# Mutating a nanobody against chloramphenicol acetyltransferase

Target, chloramphenicol acetyltransferase: MGFSSVGRNVMIHETANIVGAHRISLGDNVRIDEFVTIKASSLIAIGSYIHIAGSSYLAATESLKLSDFVGLSHGVKIFCGSDDYSGQTLTNPTVPSAYRSVKQAPVLIGRHVIIGAGSVILPGVEIAEGCAIGALSLVVQSLEPWGIYGGVPVRRLKDRKRDLLVLEGRLRAELA

Starting nanobody binder: EVQLVESGGGLVQAGGSLRLSCVASGITLRSYGPAWYRQPPGNERDWVATIGYLGPRYADSVKGRFTVSRDNAKNTLYLQMNSLEPEDTATYYCWDQWNEIWGQGTLVTVSS

Backbone model:
């Protein structure tokens, strides 16, 4: 694959389509399932204890970070680029670039974030540590930590419990 | 060797000000993502402020009183803390999300 770095216990399904592997770093204990697409036109840093479930699509035209313990459920889509939907310019990649205005911005996904199936993450979004995002959600703005979010567009539904941090501590101690 | 080193903590009276610094070595802090967290005595570590891609972001409890900033030439993240309250007493930590590295912390004590 030619990754810039890769840890232990990395399992990538044979049907996954990974473009630009030399711009991708992977930690330990990473599982990338069937028909996942990862396109690294810029740097992608993937931590440890990561699951990217089947049919998810990650397009990094700007930097993308998946921190430790991130889970992407089936069909999650992360875009670091977007056309101009206002009607001020022409759109899509078949049109010469002089006539288009494409927003490109990074996406940062914090530790212990879990993103429900079919959800869409837009350019420039920073999802802070501990967020849980419900299925079929549209994340258009950065989210504050330890919230449960959902909807189109997302909003905070309630606080997420942090009990899992104790279990993380036990896991790390057993591995030491 | 990659590390984050906080400084500037100390004892201050309510209403006072402090400026914390976090110097990175072995890495270059990215333009966005660096953050401050704090851990009050006997409590969990809570988010305080982040240099976000679209500008600084703050927890509700510190908005209007704290300012996060950075100096690229010095590879340093700052937290200016004004109008300090006893509830701000905590160990303050620098966080680099990209490399997932915490600093050692610097203690801030706000007395009544």
């Amino acid at each position: 694959m030619g990754f810039s770095s890769v840890g232990r216990n990395v399992m990538i399904h044979e049907t996954a389509n990974i473009v630009g592997a030399h711009r991708i770093s992977l930690g330990d204990n990473v599982r990338i399932d069937e028909f996942v697409t990862i396109k690294a036109s810029s740097l992608i840093a993937i931590g440890s204890y990561i699951h990217i479930a089947g049919s998810s699509y990650l397009a990094a035209t700007e930097s993308l970070k998946l921190s430790d313990f991130v889970g992407l459920s089936h069909g999650v889509k992360i875009f670091c680029g977007s056309d101009d939907y206002s009607g001020q310019t022409l759109t899509n990649p078949t049109v010469p670039s002089a006539y288009r205005s494409v927003k490109q911005a990074p996406v940062l996904i914090g530790r212990h974030v879990i993103i429900g199936a079919g959800s869409v993450i837009l350019p420039g979004v920073e999802i802070a540590e501990g967020c849980a995002i419900g299925a079929l959600s549209l994340v258009v703005q950065s989210l504050e930590p330890w919230g449960i979010y959902g909807g189109v567009p997302v909003r905070r539904l309630k606080d997420r419990k942090r009990d899992l941090l104790v279990l993380e501590g036990r896991l790390r101690a057993e591995l030491a | 060797e990659v590390q984050l080193v906080e400084s500037g903590g100390g004892l201050v009276q309510a209403g006072g000000s402090l400026r914390l610094s976090c110097v990175a070595s072995g890495i270059t802090l990215r333009s966005y993502g660096p953050a401050w967290y704090r851990q009050p005595p006997g409590n969990e570590r809570d988010w305080v402020a982040t240099i976000g891609y679209l500008g600084p972001r703050y927890a509700d409890s510190v908005k209007g009183r704290f300012t996060v900033s950075r100096d690229n030439a010095k590879n340093t993240l700052y937290l200016q803390m004004n109008s300090l309250e006893p509830e701000d007493t905590a160990t303050y930590y620098c966080w680099d999300q990209w490399n997932e590295i915490w600093g050692q912390g610097t203690l801030v004590t706000v007395s009544s």

All structures and binding effects here are computed predictions, and experiments might show something different.

## Y58W

The predicted affinity of the Y58W mutant, set against its parent, the starting design, comes out about even. Tyrosine and tryptophan at this CDR2 position both only graze target E144, which may be why the larger ring matters so little. Binder Y53 gains a hydrogen bond to the backbone of target Q104, without evident benefit. The parent is kept.

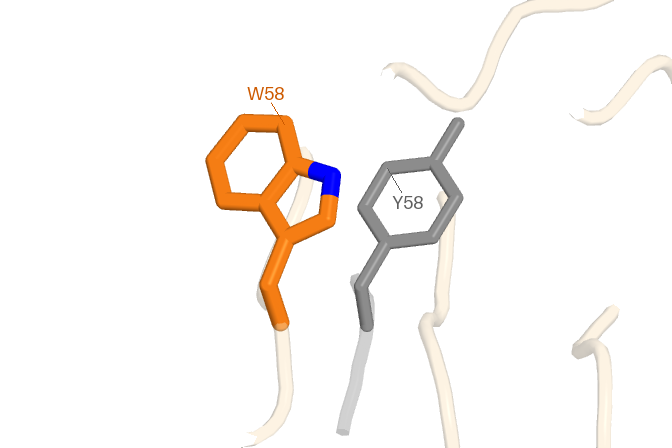
Y58W, with no target residue near enough to draw; close-ups show the old side chain in gray, the new one in orange and target residues in blue. These views use one predicted model apiece and draw its polar contacts as dashes; some don't hold up in repeat predictions, and the text doesn't count them.

## W98H

The predicted effect of W98H on binding, judged against the parent, is a large reduction. In CDR3, W98 lies across target L43, A45, S63, L64, K65 and L108, and its backbone hydrogen-bonds to K65. With histidine, no reliable binding pose emerges. The smaller, more polar ring probably cannot cover this largely nonpolar patch, and W98 stays.

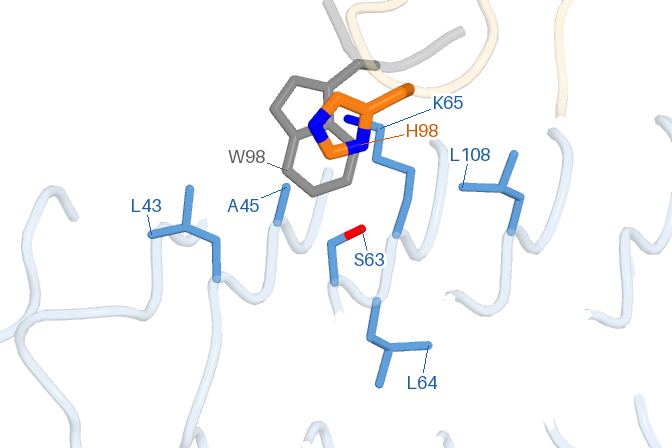
W98H with target L43, A45, S63, L64, K65 and L108.

## G33Q

In the modelled complex, G33Q is an affinity-reducing change. Glutamine at this CDR1 position rests on target L108, which glycine hardly reaches, and binder L54 and E100 also gain contacts. However, binder R45 and D46 lose their bonds to target R162, and binder Y53 loses its backbone hydrogen bond to target E126. The added side chain may shift the binder at the expense of these interactions. Glycine is retained.

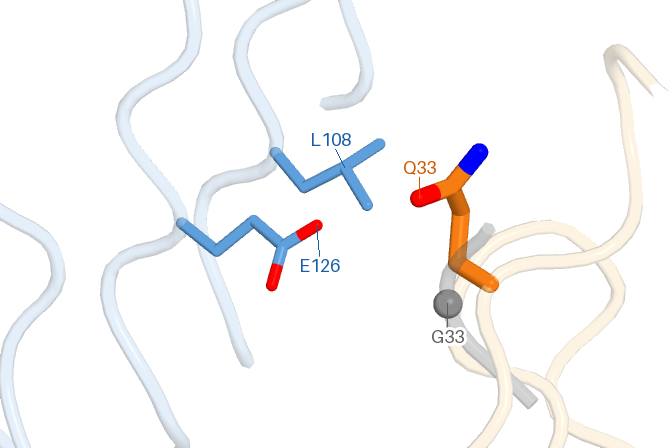
G33Q beside target L108 and E126.

## R30P

The thing to know about R30P is that it leaves the predicted interaction about as strong as before. Arginine in CDR1 hydrogen-bonds to target S63, whereas proline makes no lasting contact. Elsewhere, binder Y53 gains a hydrogen bond while Y32 and E100 give up some contact. The bond to S63 appears dispensable, but the parent stands.

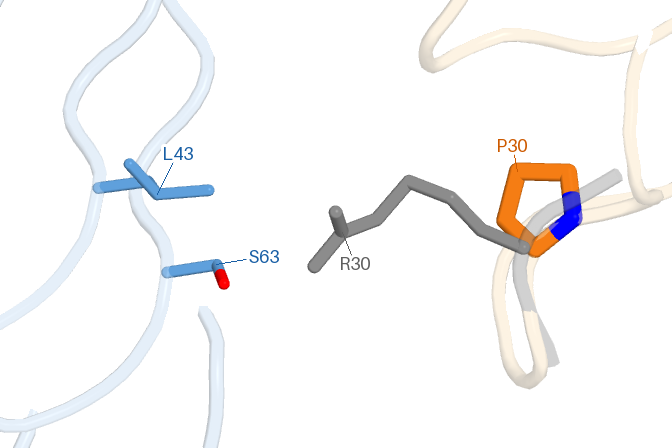
R30P near target L43 and S63.

## W98Y

What W98Y does to predicted binding is weaken it. Tyrosine keeps the backbone hydrogen bond to target K65, but of tryptophan's broad packing only the contact with target L108 survives. An aromatic ring alone seems insufficient, and the patch probably needs the breadth of the indole. The mutation is dropped.

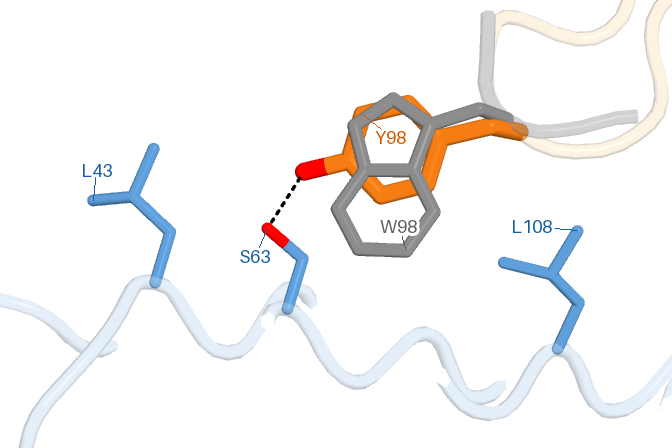
W98Y with target L43, S63 and L108, the old binder superimposed on the new pose.

## Y32S

The computed affinity of the Y32S mutant comes out ahead of the parent's. Tyrosine in CDR1 lies against target P106 and L108, while serine meets target E126 instead. The backbone of binder G33 now hydrogen-bonds to E126, and binder L54 settles against target G124 and V125.

The smaller residue may let these loops approach that stretch of the target. This apparently outweighs the losses, which include the salt bridge from binder D46 to target R162. Y32S becomes the parent.

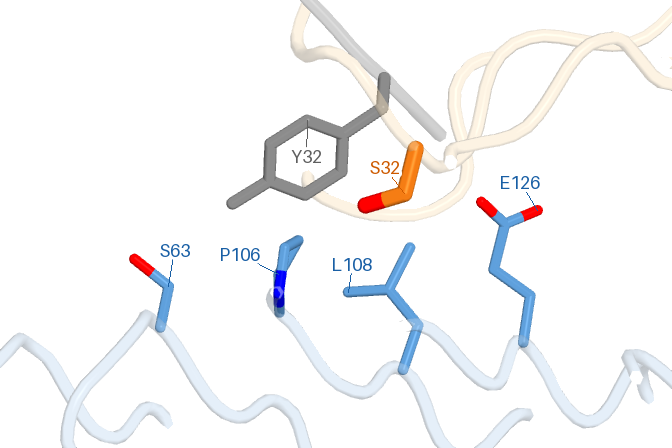
Y32S among target S63, P106, L108 and E126.

## W98H on the Y32S parent

The effect of W98H on modelled binding, judged against the new parent, is a large reduction. Histidine keeps the backbone hydrogen bond to target K65 but loses the packing on target A45, S63, L64, K65 and L108. This points to side-chain packing as tryptophan's main contribution, and W98 again stays.

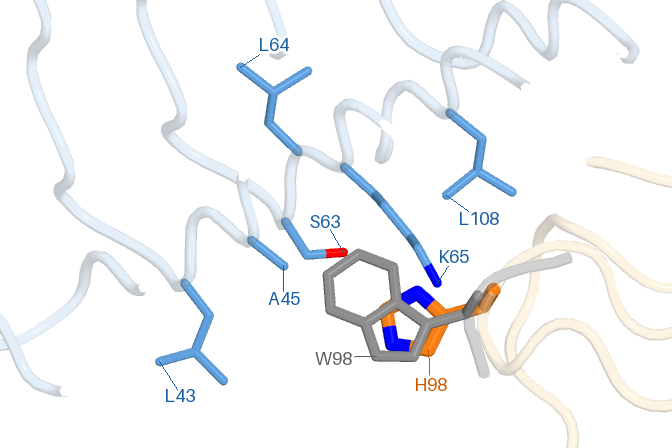
W98H alongside target L43, A45, S63, L64, K65 and L108.

## S32R/L54P

For the binder in complex with the target, S32R/L54P is predicted to be a strongly affinity-reducing change. Arginine trades serine's contact with target E126 for a hydrogen bond to the backbone of target G124. In CDR2, leucine had covered target G124, V125 and Q141, but proline only brushes Q141.

Neighboring binder Y53 leaves target A105 and P106 and engages K103 and S142. Proline's constrained backbone may reshape the loop, although its effect cannot be separated from arginine's. Neither is kept.

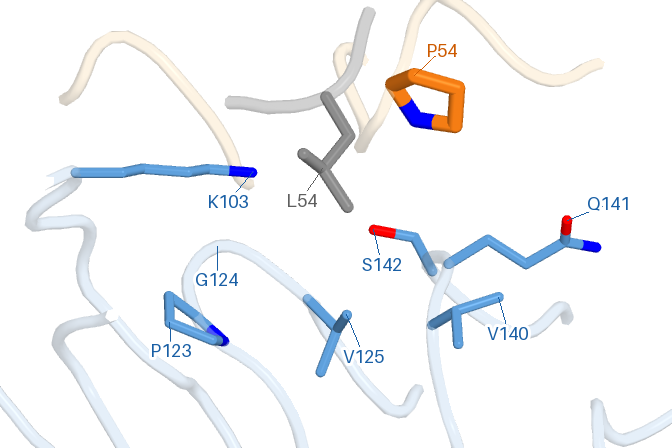
L54P with nearby target residues, including K103, G124, V125, Q141 and S142.

## Y53L/E100W

The main point about Y53L/E100W is that it greatly weakens the predicted interaction. In the parent, CDR2 residue Y53 contacts target A105, P106 and G124 and hydrogen-bonds to Q104 and E126. CDR3 residue E100 forms a salt bridge with target K65 and a hydrogen bond with S67. The mutant cannot be placed with confidence. Losing the aromatic ring, the negative charge or both could be responsible, and the pair is discarded.

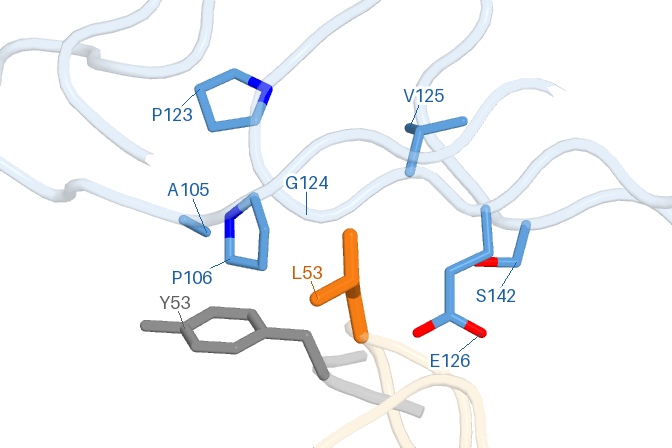
Y53L overlaid on the parent's pose, with target residues including A105, P106, G124 and E126.

## Y53N/W98D

What Y53N/W98D does to computed binding is weaken it severely. Small polar side chains replace the rings that cover target A105 and P106 and the patch around target L64 and L108, and no dependable pose results. Aspartate is costly to bury on a nonpolar surface, which fits the other results at position 98, though Y53N may contribute too. The parent is unchanged.

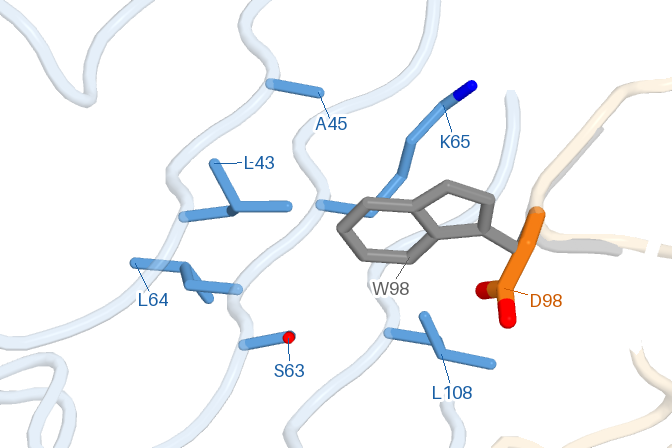
W98D overlaid on the parent's pose, with target L43, A45, S63, L64, K65 and L108.

## Q97M

Set against the parent, the Q97M mutant comes out ahead in predicted affinity. Glutamine in CDR3 touches target L108 and hydrogen-bonds to the backbone of target I127. Methionine gives up that bond but lies along both L108 and G110, suggesting that a flexible nonpolar chain suits this surface better.

Salt bridges also return between binder D46 and target R162 and between binder R57 and target E126. They may help offset contacts lost by binder S32, L54 and E100, and the approach of binder D60 to the like-charged target E144. The parent now carries Y32S/Q97M.

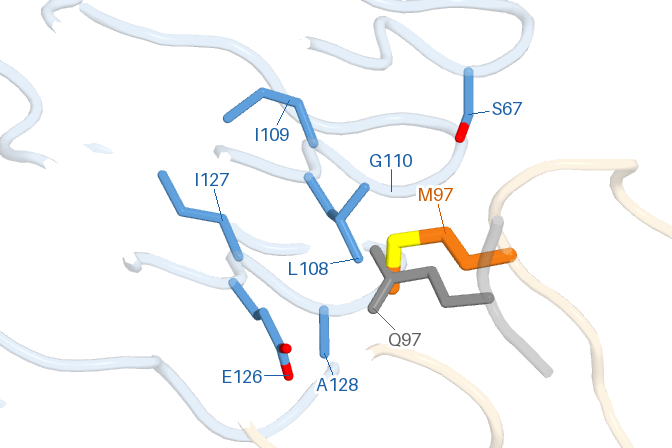
Q97M with target residues including L108, I109, G110 and I127.

## R30T/W98D

The expected effect of R30T/W98D on binding is a large reduction. The mutations remove the arginine that bonds to target S63 and the indole that spans the surrounding patch, leaving no trustworthy pose. Since position 30 tolerated proline earlier, W98D is the likelier cause, but this pair does not isolate it. Both are rejected.

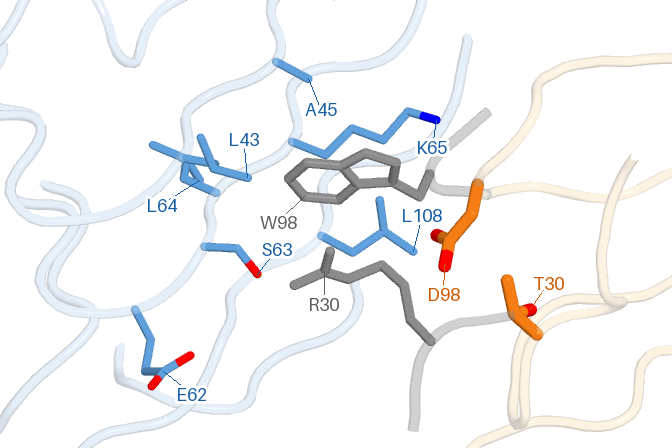
R30T/W98D with target L43, A45, E62, S63, L64, K65 and L108.

## W95V/W98Q

In the computed complex, W95V/W98Q is a sharply affinity-reducing change. Both tryptophans belong to CDR3, with W95 against target R111 and W98 on the patch around target L64. Valine and glutamine offer much less flat surface, which plausibly explains why the mutant has no well-defined pose. The share due to each is unknown, and both tryptophans stay.

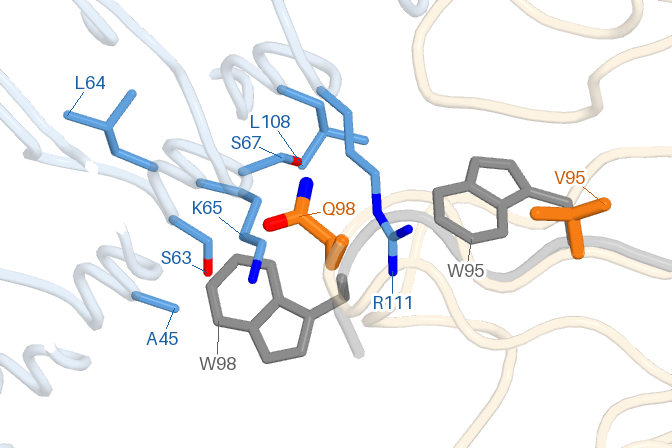
W95V/W98Q overlaid on the parent's pose, with target residues including L64, K65, L108 and R111.

## S32Y/P34L

The thing to know about S32Y/P34L is that it greatly strengthens the predicted interaction. In this parent, S32 only skims the target, and the restored tyrosine again rests on target P106 and L108. Binder M97 exchanges target G110 for I109, and binder D60 no longer sits close to target E144.

Neither proline nor leucine at CDR1 position 34 makes steady target contact, so the contacts do not fully explain the size of the gain. Leucine might alter the loop's shape or its packing within the nanobody, but it is not tested alone. Because serine was favored earlier, the preference at position 32 may depend on its surroundings. Both mutations pass into the parent.

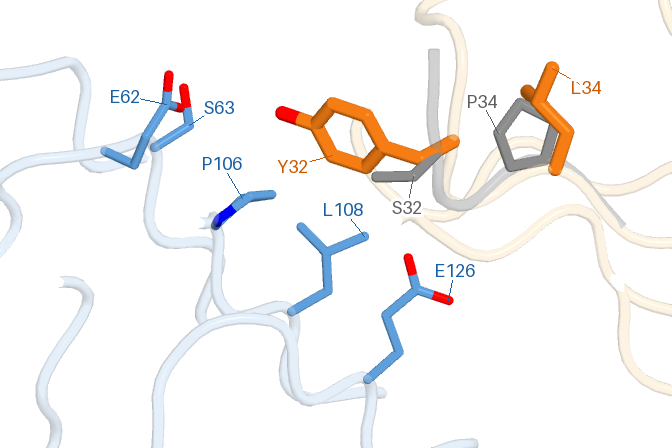
S32Y/P34L with target E62, S63, P106, L108 and E126.

## G52R/E100H

What G52R/E100H does to modelled binding is weaken it greatly. In the parent, E100 forms salt bridges with target K65 and R111, while G52 in CDR2 lies just within reach of target E126. The mutant yields no convincing pose. Histidine lacks the charge for those bridges, and arginine may crowd the space around glycine despite the nearby acid. Neither is carried forward.

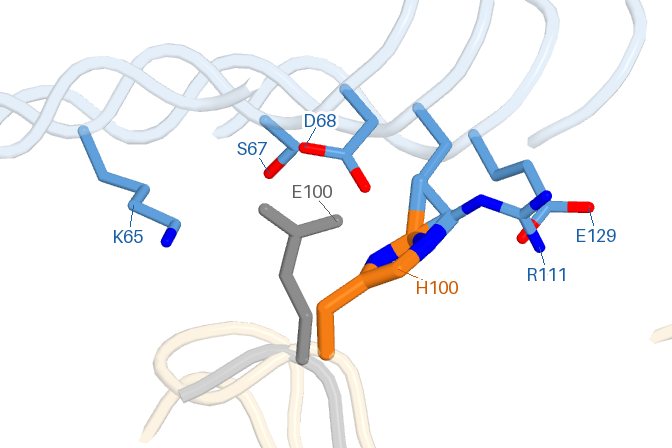
E100H with target K65, S67, D68, R111 and E129.

## I51T/W95R

The predicted affinity of the I51T/W95R mutant comes out far behind the parent's. Threonine in CDR2 loses only a marginal contact with target E126. Arginine at 95 scarcely meets target R111, on which tryptophan had rested, perhaps because the positive charges repel. The salt bridges from binder D46 to target R162 and from binder R57 to target E126 also disappear. Either mutation could contribute, and the parent is retained.

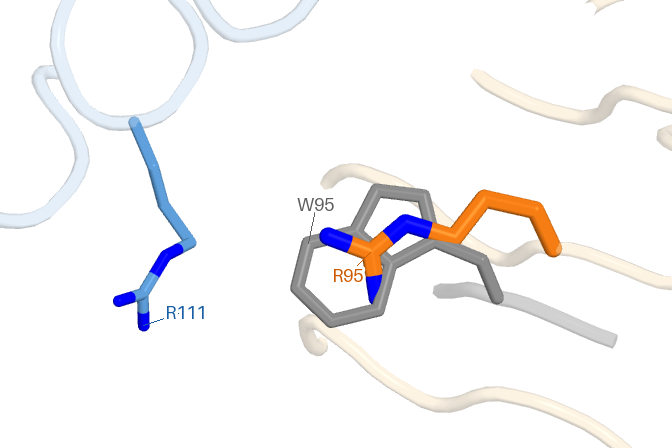
W95R beside target R111.

## G33T

Judged against the parent, the effect of G33T on predicted binding is a reduction. Threonine packs against and hydrogen-bonds to target E126, which glycine only grazes, and binder Y32 and Y53 gain contacts. Yet binder R45 and D46 lose their bonds to target R162, as with G33Q, and binder W95 loses its packing against target R111. A side chain here again seems to gain local contacts by displacing distant ones, so glycine stays.

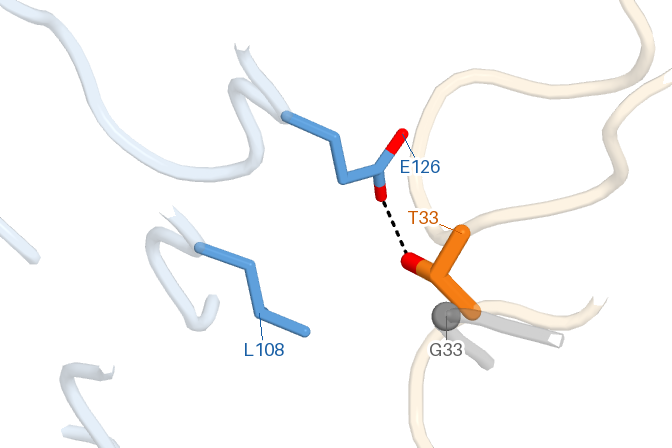
G33T beside target L108 and E126.

## E100K

For the binder in complex with the target, E100K is predicted to be a strongly affinity-reducing change. Glutamate pairs with target K65 and R111 and hydrogen-bonds to the backbone of target D68. With lysine, no reliable pose is found. Repulsion from the basic residues probably outweighs any attraction to acidic D68, and E100 is kept.

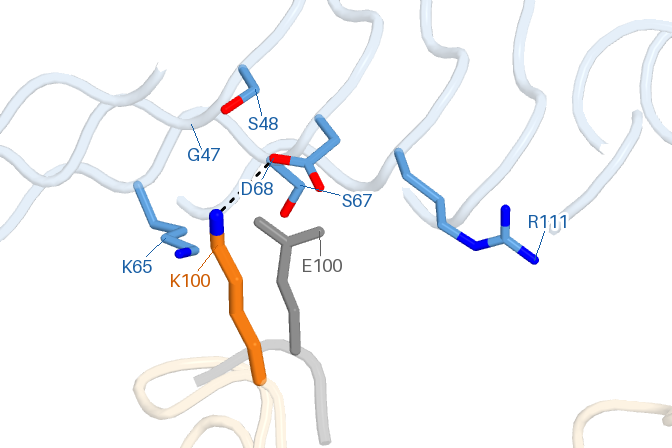
E100K with target residues including K65, S67, D68 and R111.

## The resulting design

The best design overall is P34L/Q97M, with position 32 back to its original tyrosine. It is predicted to bind far better than the starting nanobody, and its interface is modelled with confidence.

Final sequence: EVQLVESGGGLVQAGGSLRLSCVASGITLRSYGLAWYRQPPGNERDWVATIGYLGPRYADSVKGRFTVSRDNAKNTLYLQMNSLEPEDTATYYCWDMWNEIWGQGTLVTVSS

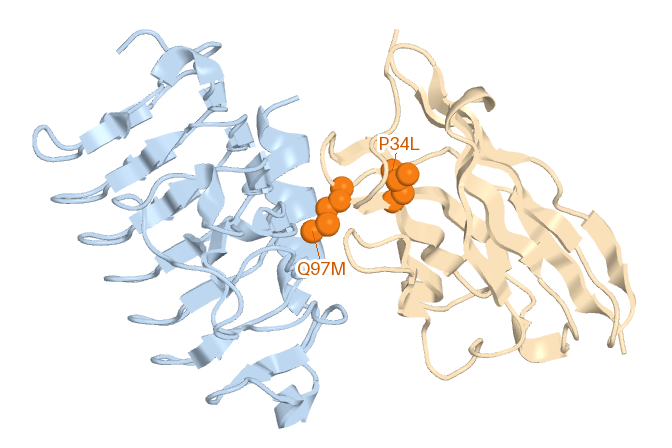
The final complex, with the target in pale blue, the binder in pale orange and the side chains changed by P34L/Q97M as orange spheres.

## What this target wants from a binder

The predictions favor an interface built around CDR3. Binder position 98 calls for tryptophan, whose broad ring covers the patch formed by target L43, A45, S63, L64, K65 and L108. Beside it, nonpolar methionine at 97 suits target L108 and I109, and glutamate at 100 complements target K65 and R111. The aromatic side chains of binder W95, on target R111, and binder Y53, on target A105 and P106, also seem worth keeping, although they are changed only in double mutants.

In CDR1, the predictions favor Y32 together with L34, with glycine between them. In the framework, binder E44, R45 and D46 hold target R162, and binder W47 lies on target E144 and P145, though none is tested by mutation.

The changes to avoid are smaller or more polar residues at binder position 98, a positive charge at 100 and, less certainly, arginine at 95 or proline at 54. Glutamine and threonine at 33 are also disfavored: both add contacts nearby, yet both loosen the modelled hold on target R162 and lower the predicted affinity.